The chemical problem on this DUF7344 domain-containing protein from Natronoarchaeum is that the surface is rich in acidic side chains, with small hydrophobic patches between them. A binder has to cover those patches without burying charges that have no partner. Every structure and binding outcome here is computed, and nothing has been measured.

Target sequence: MRSRENYATDAVFECLAESARRAVIEVLCDRTTATLDELADAVAEQGDTRGGPADRLVPELHHRHLPKLADAGLVEYDAEGGVVEATERTRAADVVAQSVEQCSLLSPDVDATGGEPVHLD

Starting nanobody: QVQLVESGGGLVQPGGRLRLSCAASGFTFPPRYMQWYRQSPGTERELVAAIDLTYGSIDYGDSVKGRFTISRDNAKTTVYLEMNSLKPEDTATYYCSASRFNRQYWGRGTQVTVSS

The two are predicted to dock like this:
Amino acid sequence: MRSRENYATDAVFECLAESARRAVIEVLCDRTTATLDELADAVAEQGDTRGGPADRLVPELHHRHLPKLADAGLVEYDAEGGVVEATERTRAADVVAQSVEQCSLLSPDVDATGGEPVHLD
Amino acid sequence: QVQLVESGGGLVQPGGRLRLSCAASGFTFPPRYMQWYRQSPGTERELVAAIDLTYGSIDYGDSVKGRFTISRDNAKTTVYLEMNSLKPEDTATYYCSASRFNRQYWGRGTQVTVSS
Repeated sequence: MRSRENYATDAVFECLAESARRAVIEVLCDRTTATLDELADAVAEQGDTRGGPADRLVPELHHRHLPKLADAGLVEYDAEGGVVEATERTRAADVVAQSVEQCSLLSPDVDATGGEPVHLD
Repeated sequence: QVQLVESGGGLVQPGGRLRLSCAASGFTFPPRYMQWYRQSPGTERELVAAIDLTYGSIDYGDSVKGRFTISRDNAKTTVYLEMNSLKPEDTATYYCSASRFNRQYWGRGTQVTVSS
């Protein structure tokens, strides 16, 4: 029981270490269900979108990101139908994901938690 | 293509009230957060109010708590800032901001002047 709790926590943090997986979680908190194409669009909005990056992101979602999220119980992935659904854990994972995003946005030197000014890029 | 358009600014006397609006359009995904910031000349831009459009949680800057209220329409494409008990210190350009997927967008701002 103790080692299962530790592995579950570690698995969630590992899933949320990549920005693509955080975007997947965020979309599913908003919509409950999404297609691979919709998820690829969300991932593309995070970064540079040179030369049709959404099409290149679908294989990465299918082969790497969605299986990893599904193994951690953070999504349900119907690979044949190309549909991804939220689970009961998706919202809790989003809370962690948004904290990670907040830290990334504060690249200069100030975090707004505790009343400090926030510099957003 | 992405646009944030503020309106409702103007000149008002101390103790008065104003309502700002910010209309968001051109987003592929609706914003996750929308915020109001303000800036006076020679100062840094400061957070006034923020709303998480997915869960509805709200945060306010300390200097406006109890006087200002952020709200949204049902479509989550427009946010409002109700400003009550206005003070000369509230004089600033007010900017709307929206963010999703670690990207942030800004409006052009609307001027609020509190003066007798």

Numbering runs sequentially along each chain and follows no antibody scheme. Target residues are always marked as such, and all others belong to the binder.

At the start, F29 in CDR1 and F101 in CDR3 lie against the target helices around V27 and A42. R32 pairs with target D94, R100 pairs with target E26 and D30, and Y55 in CDR2 hydrogen bonds to target D94.

## Design 1: F101H

F101H gives a far poorer predicted binder. The phenyl ring rests on target A23, E26, V27 and A42, whereas with histidine the complex cannot be placed reliably. A smaller, more polar ring probably suits this largely nonpolar patch badly.

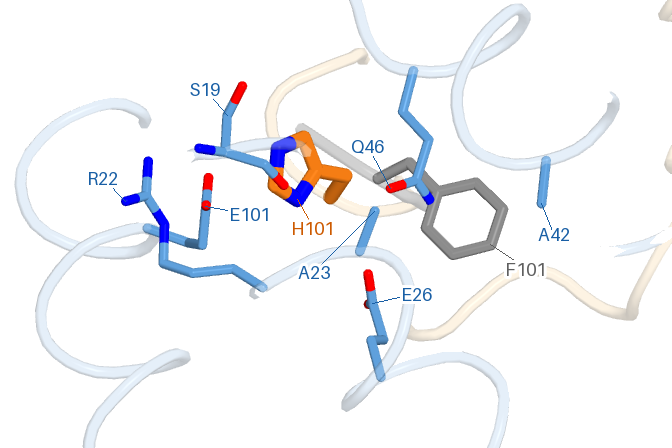
F101H near target A23, E26 and A42, with the old side chain gray, the new one orange and target residues blue. Throughout, dashed lines are the polar contacts of just the one model drawn; the text goes by what most predictions agree on, which may be fewer bonds.

## Design 2: R100K

With R100K, predicted affinity decreases. Arginine forms salt bridges with target E26 and D30 and also bonds to the E26 backbone, while lysine keeps only the E26 salt bridge. The charge is the same, so the broad guanidinium group's ability to serve several partners is the likely difference.

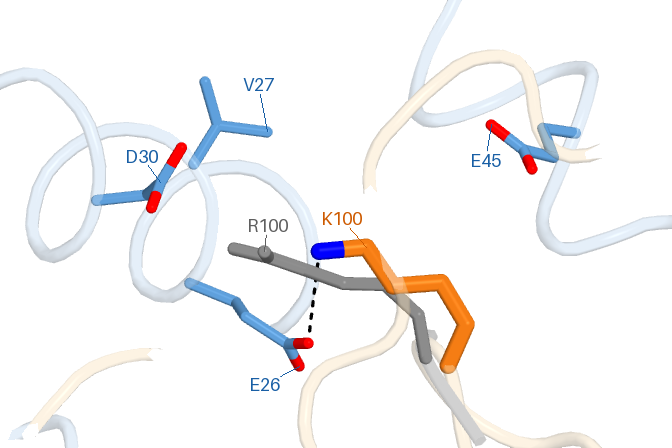
R100K beside target E26, V27 and D30.

## Design 3: N102G

N102G is predicted to bind better, although it gives up the asparagine's hydrogen bond and packing with target E101. The pose shifts, and a backbone hydrogen bond from F101 to target E26 appears as R100 loses its bond to that residue's backbone. Glycine may give CDR3 the room or flexibility to settle differently. This becomes the best design so far.

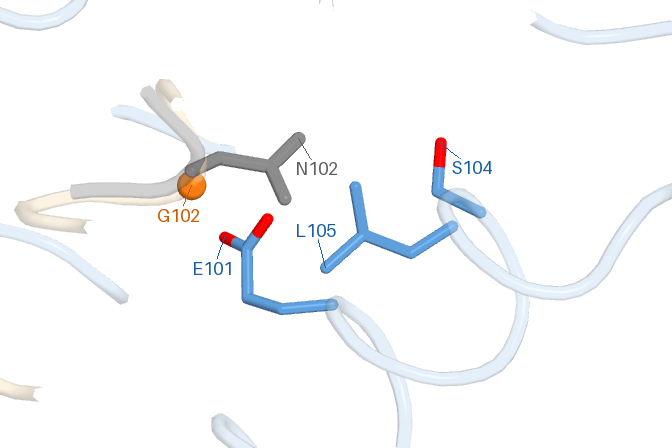
N102G with target E101, S104 and L105.

## Design 4: T28G, Y33S and R103L

Together, T28G, Y33S and R103L have a positive predicted effect. The two CDR1 substitutions remove hydrogen bonds and packing, between T28 and target E45 and between Y33 and target Q98. In CDR3, an arginine that only grazes the surface becomes a leucine lying against target Q46, P117 and H119.

The binder repositions, bringing Q35 onto target L105 and framework Y37 onto target L105 and P108. Broader contact with the target's C-terminal region may outweigh the lost bonds, but no single substitution can take the credit. All three carry forward.

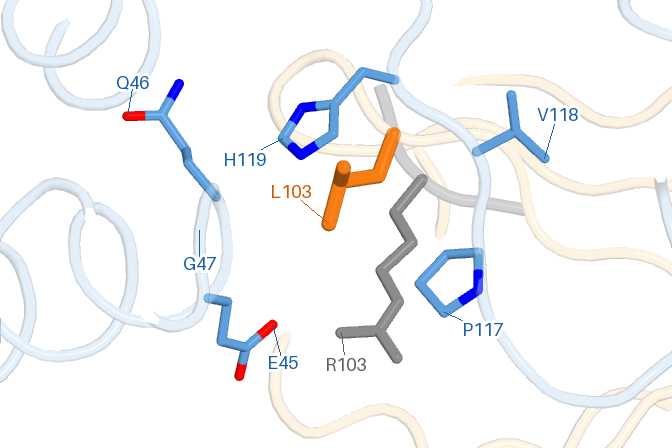
R103L among target Q46, P117 and H119.

## Design 5: Q104T

The predicted effect of Q104T is negative. Both residues make a backbone hydrogen bond with target V118 and rest against target L120. Elsewhere, W106 loses contact with target A112 and R45 gains contact with target V110. These small differences do not clearly explain the result.

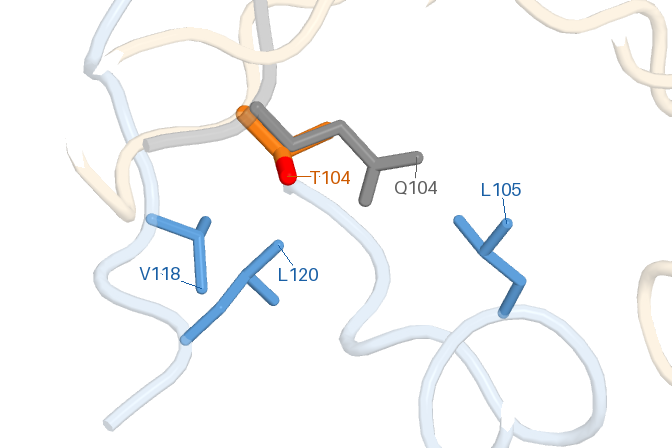
Q104T next to target V118 and L120.

## Design 6: Y105I

Y105I is predicted to be severely damaging. Tyrosine lies against target P117, a typical pairing of an aromatic ring with proline, and isoleucine finds no lasting contact. As the pose shifts, L103 also leaves target P117, Q35 leaves target L105, and G102 loses its backbone bond with target L120. The ring seems to help hold the target's tail in place.

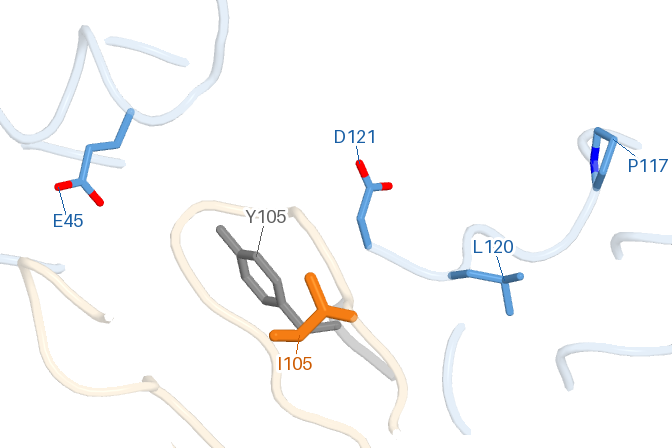
Y105I with target P117, L120 and D121.

## Design 7: L103M

L103M is a poorer predicted binder. Methionine still touches target Q46 but no longer target P117 or H119. The backbone bonds of G102 and Q104 to the tail disappear, as does the contact between Y105 and target P117. Leucine's branched shape may brace the tail in a way that a flexible chain cannot.

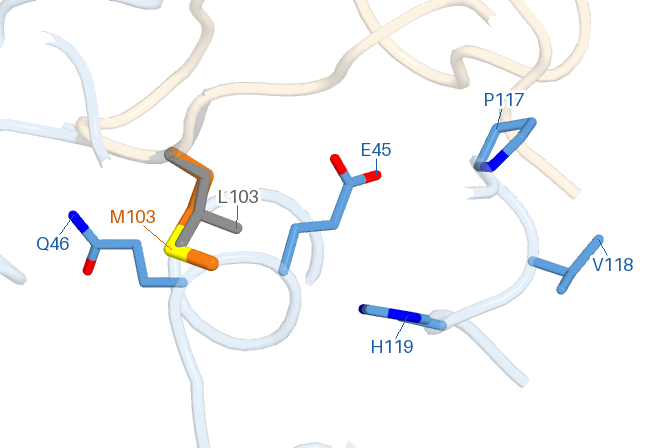
L103M near target Q46, P117 and H119.

## Design 8: L103S

Predicted affinity decreases sharply with L103S. Serine trades all of leucine's packing for a hydrogen bond to the backbone of target Q46. The pose moves, and Q35 and Y37 lose their hold around target L105 and P108. Taken with methionine, this suggests that the position needs nonpolar bulk of the right shape.

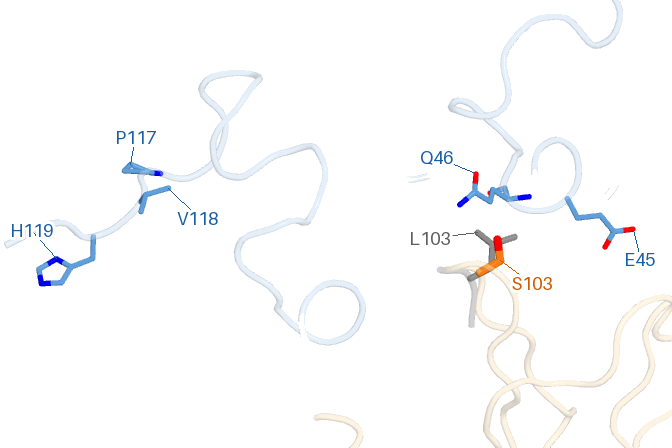
L103S beside target E45, Q46 and P117.

## Design 9: F101K

F101K is predicted to bind much worse. Phenylalanine now also reaches target Q46, and its backbone bonds to target E26 and Q46. With lysine, no dependable pose emerges. Despite the acidic surroundings, a positive charge apparently cannot replace a ring on the patch formed by target A23, V27 and A42.

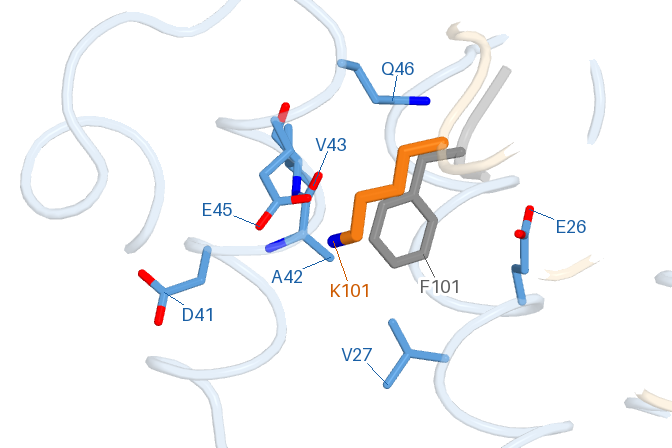
F101K, laid onto the earlier design's pose, with target E26, V27 and A42.

## Design 10: Y55W

Y55W is predicted to be tolerated, with essentially no change. Tryptophan keeps the hydrogen bond to target D94 and the packing on target R91, and adds packing on target C29 and D94. The extra contact brings no evident benefit, so tyrosine stays.

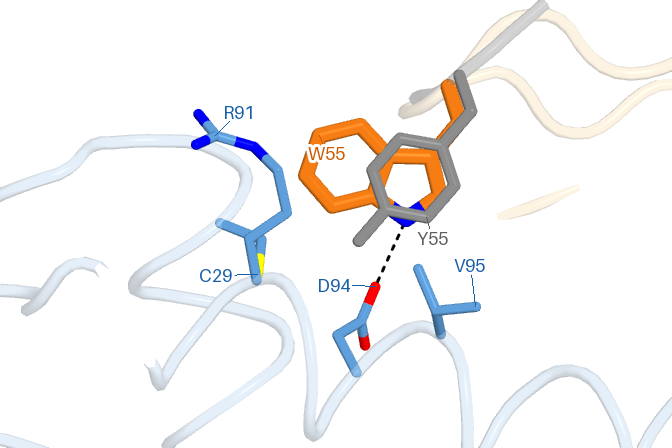
Y55W among target C29, R91 and D94.

## Design 11: G102L

G102L has a strongly negative predicted effect. Glycine makes a backbone hydrogen bond with target L120, while the leucine variant has no trustworthy docked position. A branched side chain may crowd this part of the loop or restrict its backbone.

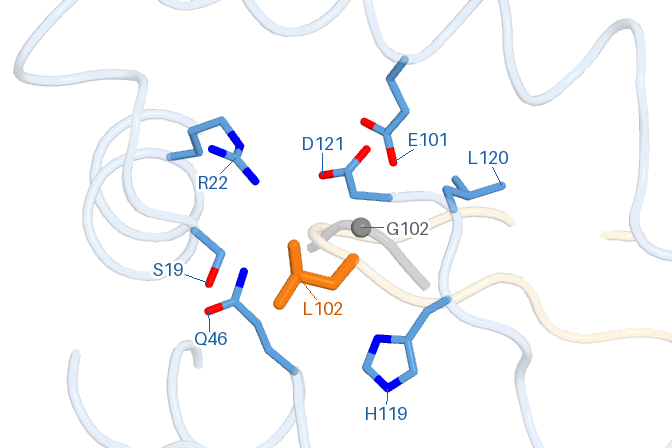
G102L, laid onto the earlier design's pose, near target Q46, E101 and L120.

## Design 12: P30G

P30G is predicted to be advantageous. Proline only brushes target D30 and R31, and glycine makes no stable contact, but T54 in CDR2 gains a hydrogen bond to target D30. Removing the rigid ring may let the neighbouring loops fit more closely. The substitution joins the best design so far.

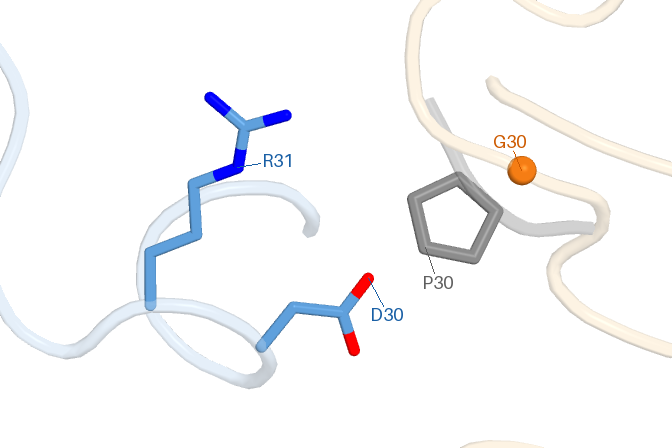
P30G beside target D30 and R31.

## Design 13: Y105D

With Y105D, the design is predicted to bind worse. Aspartate loses the contact with target P117 and the pose shifts, taking R32 off target E26 and R45 off target P108 and A112. Neither a branched hydrophobe nor an acid stands in for tyrosine, which points to the ring as the useful feature.

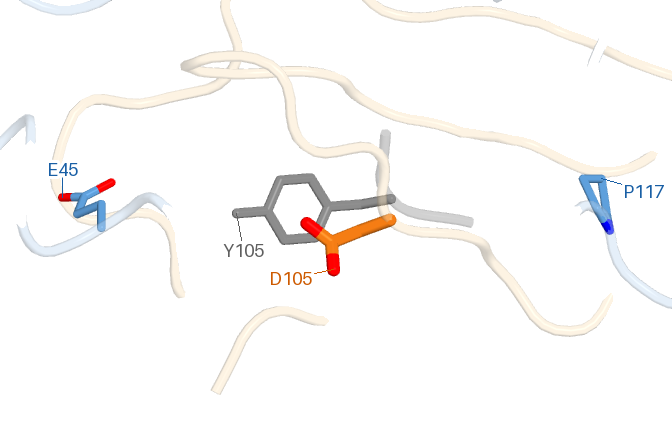
Y105D with target E45 and P117.

## Design 14: Y55R

Y55R leaves predicted affinity about the same. Tyrosine's packing on target R91 and V95 and its hydrogen bond to target D94 are lost, and arginine sits near the like charge of target R91. The contacts do not explain why this costs so little, though the tryptophan result also suggests a permissive position. Tyrosine is retained.

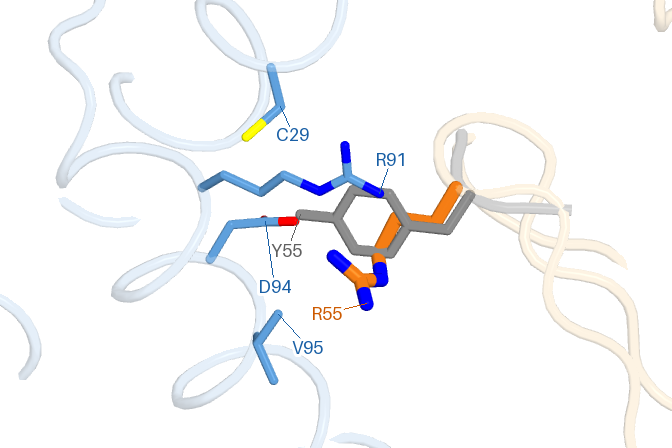
Y55R near target R91, D94 and V95.

## Design 15: F101D

F101D causes a large decrease in predicted affinity. Phenylalanine is surrounded by target A23, E26, V27, A42, E45 and Q46, and aspartate yields no convincing complex. It probably both uncovers the nonpolar patch and brings a negative charge close to two glutamates.

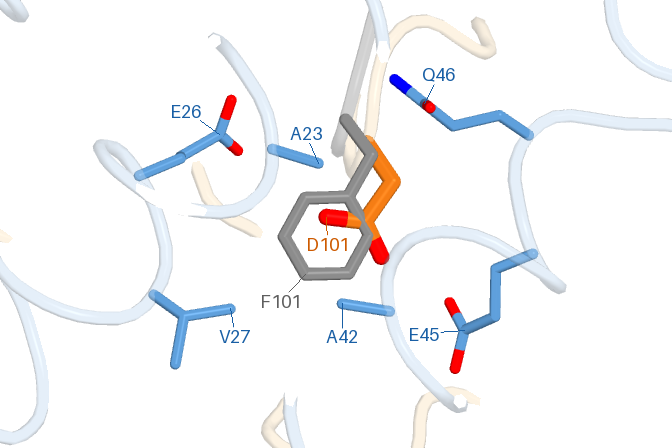
F101D, laid onto the earlier design's pose, among target E26, V27, A42 and E45.

## Design 16: F101I, G102E and Q104F

The combination of F101I, G102E and Q104F is a much poorer predicted binder, and it docks differently. I101 lies against target E26, A97 and Q98, away from the phenylalanine's patch. E102 forms a salt bridge with target R22 but sits close to the like charge of target E101, and F104 only skims target Q46. The backbone bonds to target V118 and L120 are both gone. The loss cannot be assigned to any one substitution.

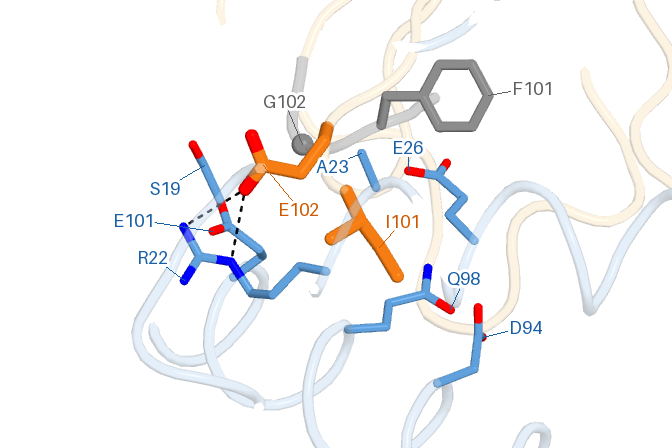
F101I and G102E with target R22, E26, Q98 and E101.

## Design 17: F29N, D59H and G102Q

F29N, D59H and G102Q together decrease predicted affinity. N29 replaces broad ring packing on target V27, R31, D41, A42 and E45 with hydrogen bonds to target R31 and E45. Position 59 in CDR2 stays marginal, grazing target Q102 before and target L106 after. Q102 in the binder keeps the backbone bond with target L120 and adds hydrogen bonds to target E26 and Q46. The missing ring is a plausible cause, but it is not tested alone.

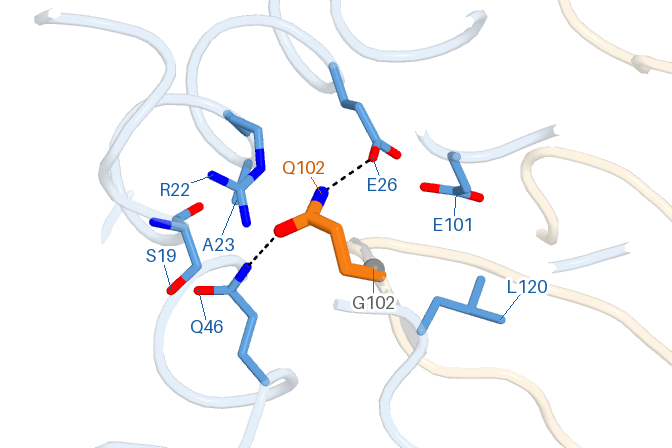
G102Q near target E26, Q46 and L120.

## Design 18: F101Q

F101Q is predicted to be highly damaging. Phenylalanine covers the patch around target V27 and A42, while glutamine leaves the pose unresolved. Since neutral polar and charged replacements fare alike, the loss of a large nonpolar ring is the likely common cause.

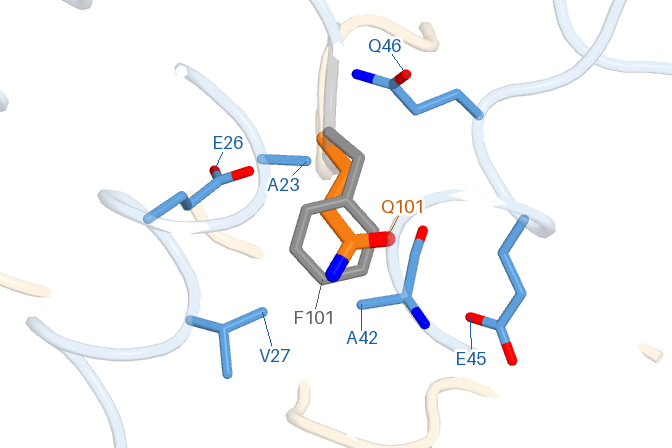
F101Q with target A23, V27, A42 and Q46.

## What this target wants

The best design overall is design 12, carrying T28G, P30G, Y33S, N102G and R103L. It is predicted to bind far better than the start, and its interface is modelled with confidence.

Final sequence: QVQLVESGGGLVQPGGRLRLSCAASGFGFGPRSMQWYRQSPGTERELVAAIDLTYGSIDYGDSVKGRFTISRDNAKTTVYLEMNSLKPEDTATYYCSASRFGLQYWGRGTQVTVSS

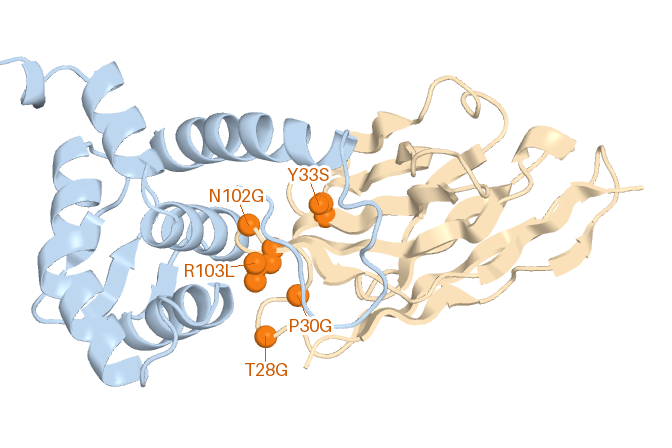
The final complex, with the target pale blue, the binder pale orange and the side chains that differ from the start as orange spheres.

The predictions favor phenylalanine at 101 on the patch formed by target A23, V27 and A42, with arginine at 100 spanning target E26 and D30. F29 covers the adjoining surface and R32 pairs with target D94, although neither is tested in isolation.

They also favor a binder that holds the target's C-terminal tail. L103 and the Y105 ring meet target P117, while the backbones of G102 and Q104 bond to target L120 and V118. Framework residues Y37, R45 and W106 extend the interface around target P108. Glycine is preferred at 30 and 102, and glutamine over threonine at 104, whereas position 55 accepts tyrosine, tryptophan or arginine.

The substitutions to avoid, by these predictions, are polar or charged residues at 101, lysine at 100, leucine at 102, methionine or serine at 103, and loss of the ring at 105. Even on this acidic surface, the models favor well-fitted nonpolar packing and backbone pairing over simply adding polar contacts.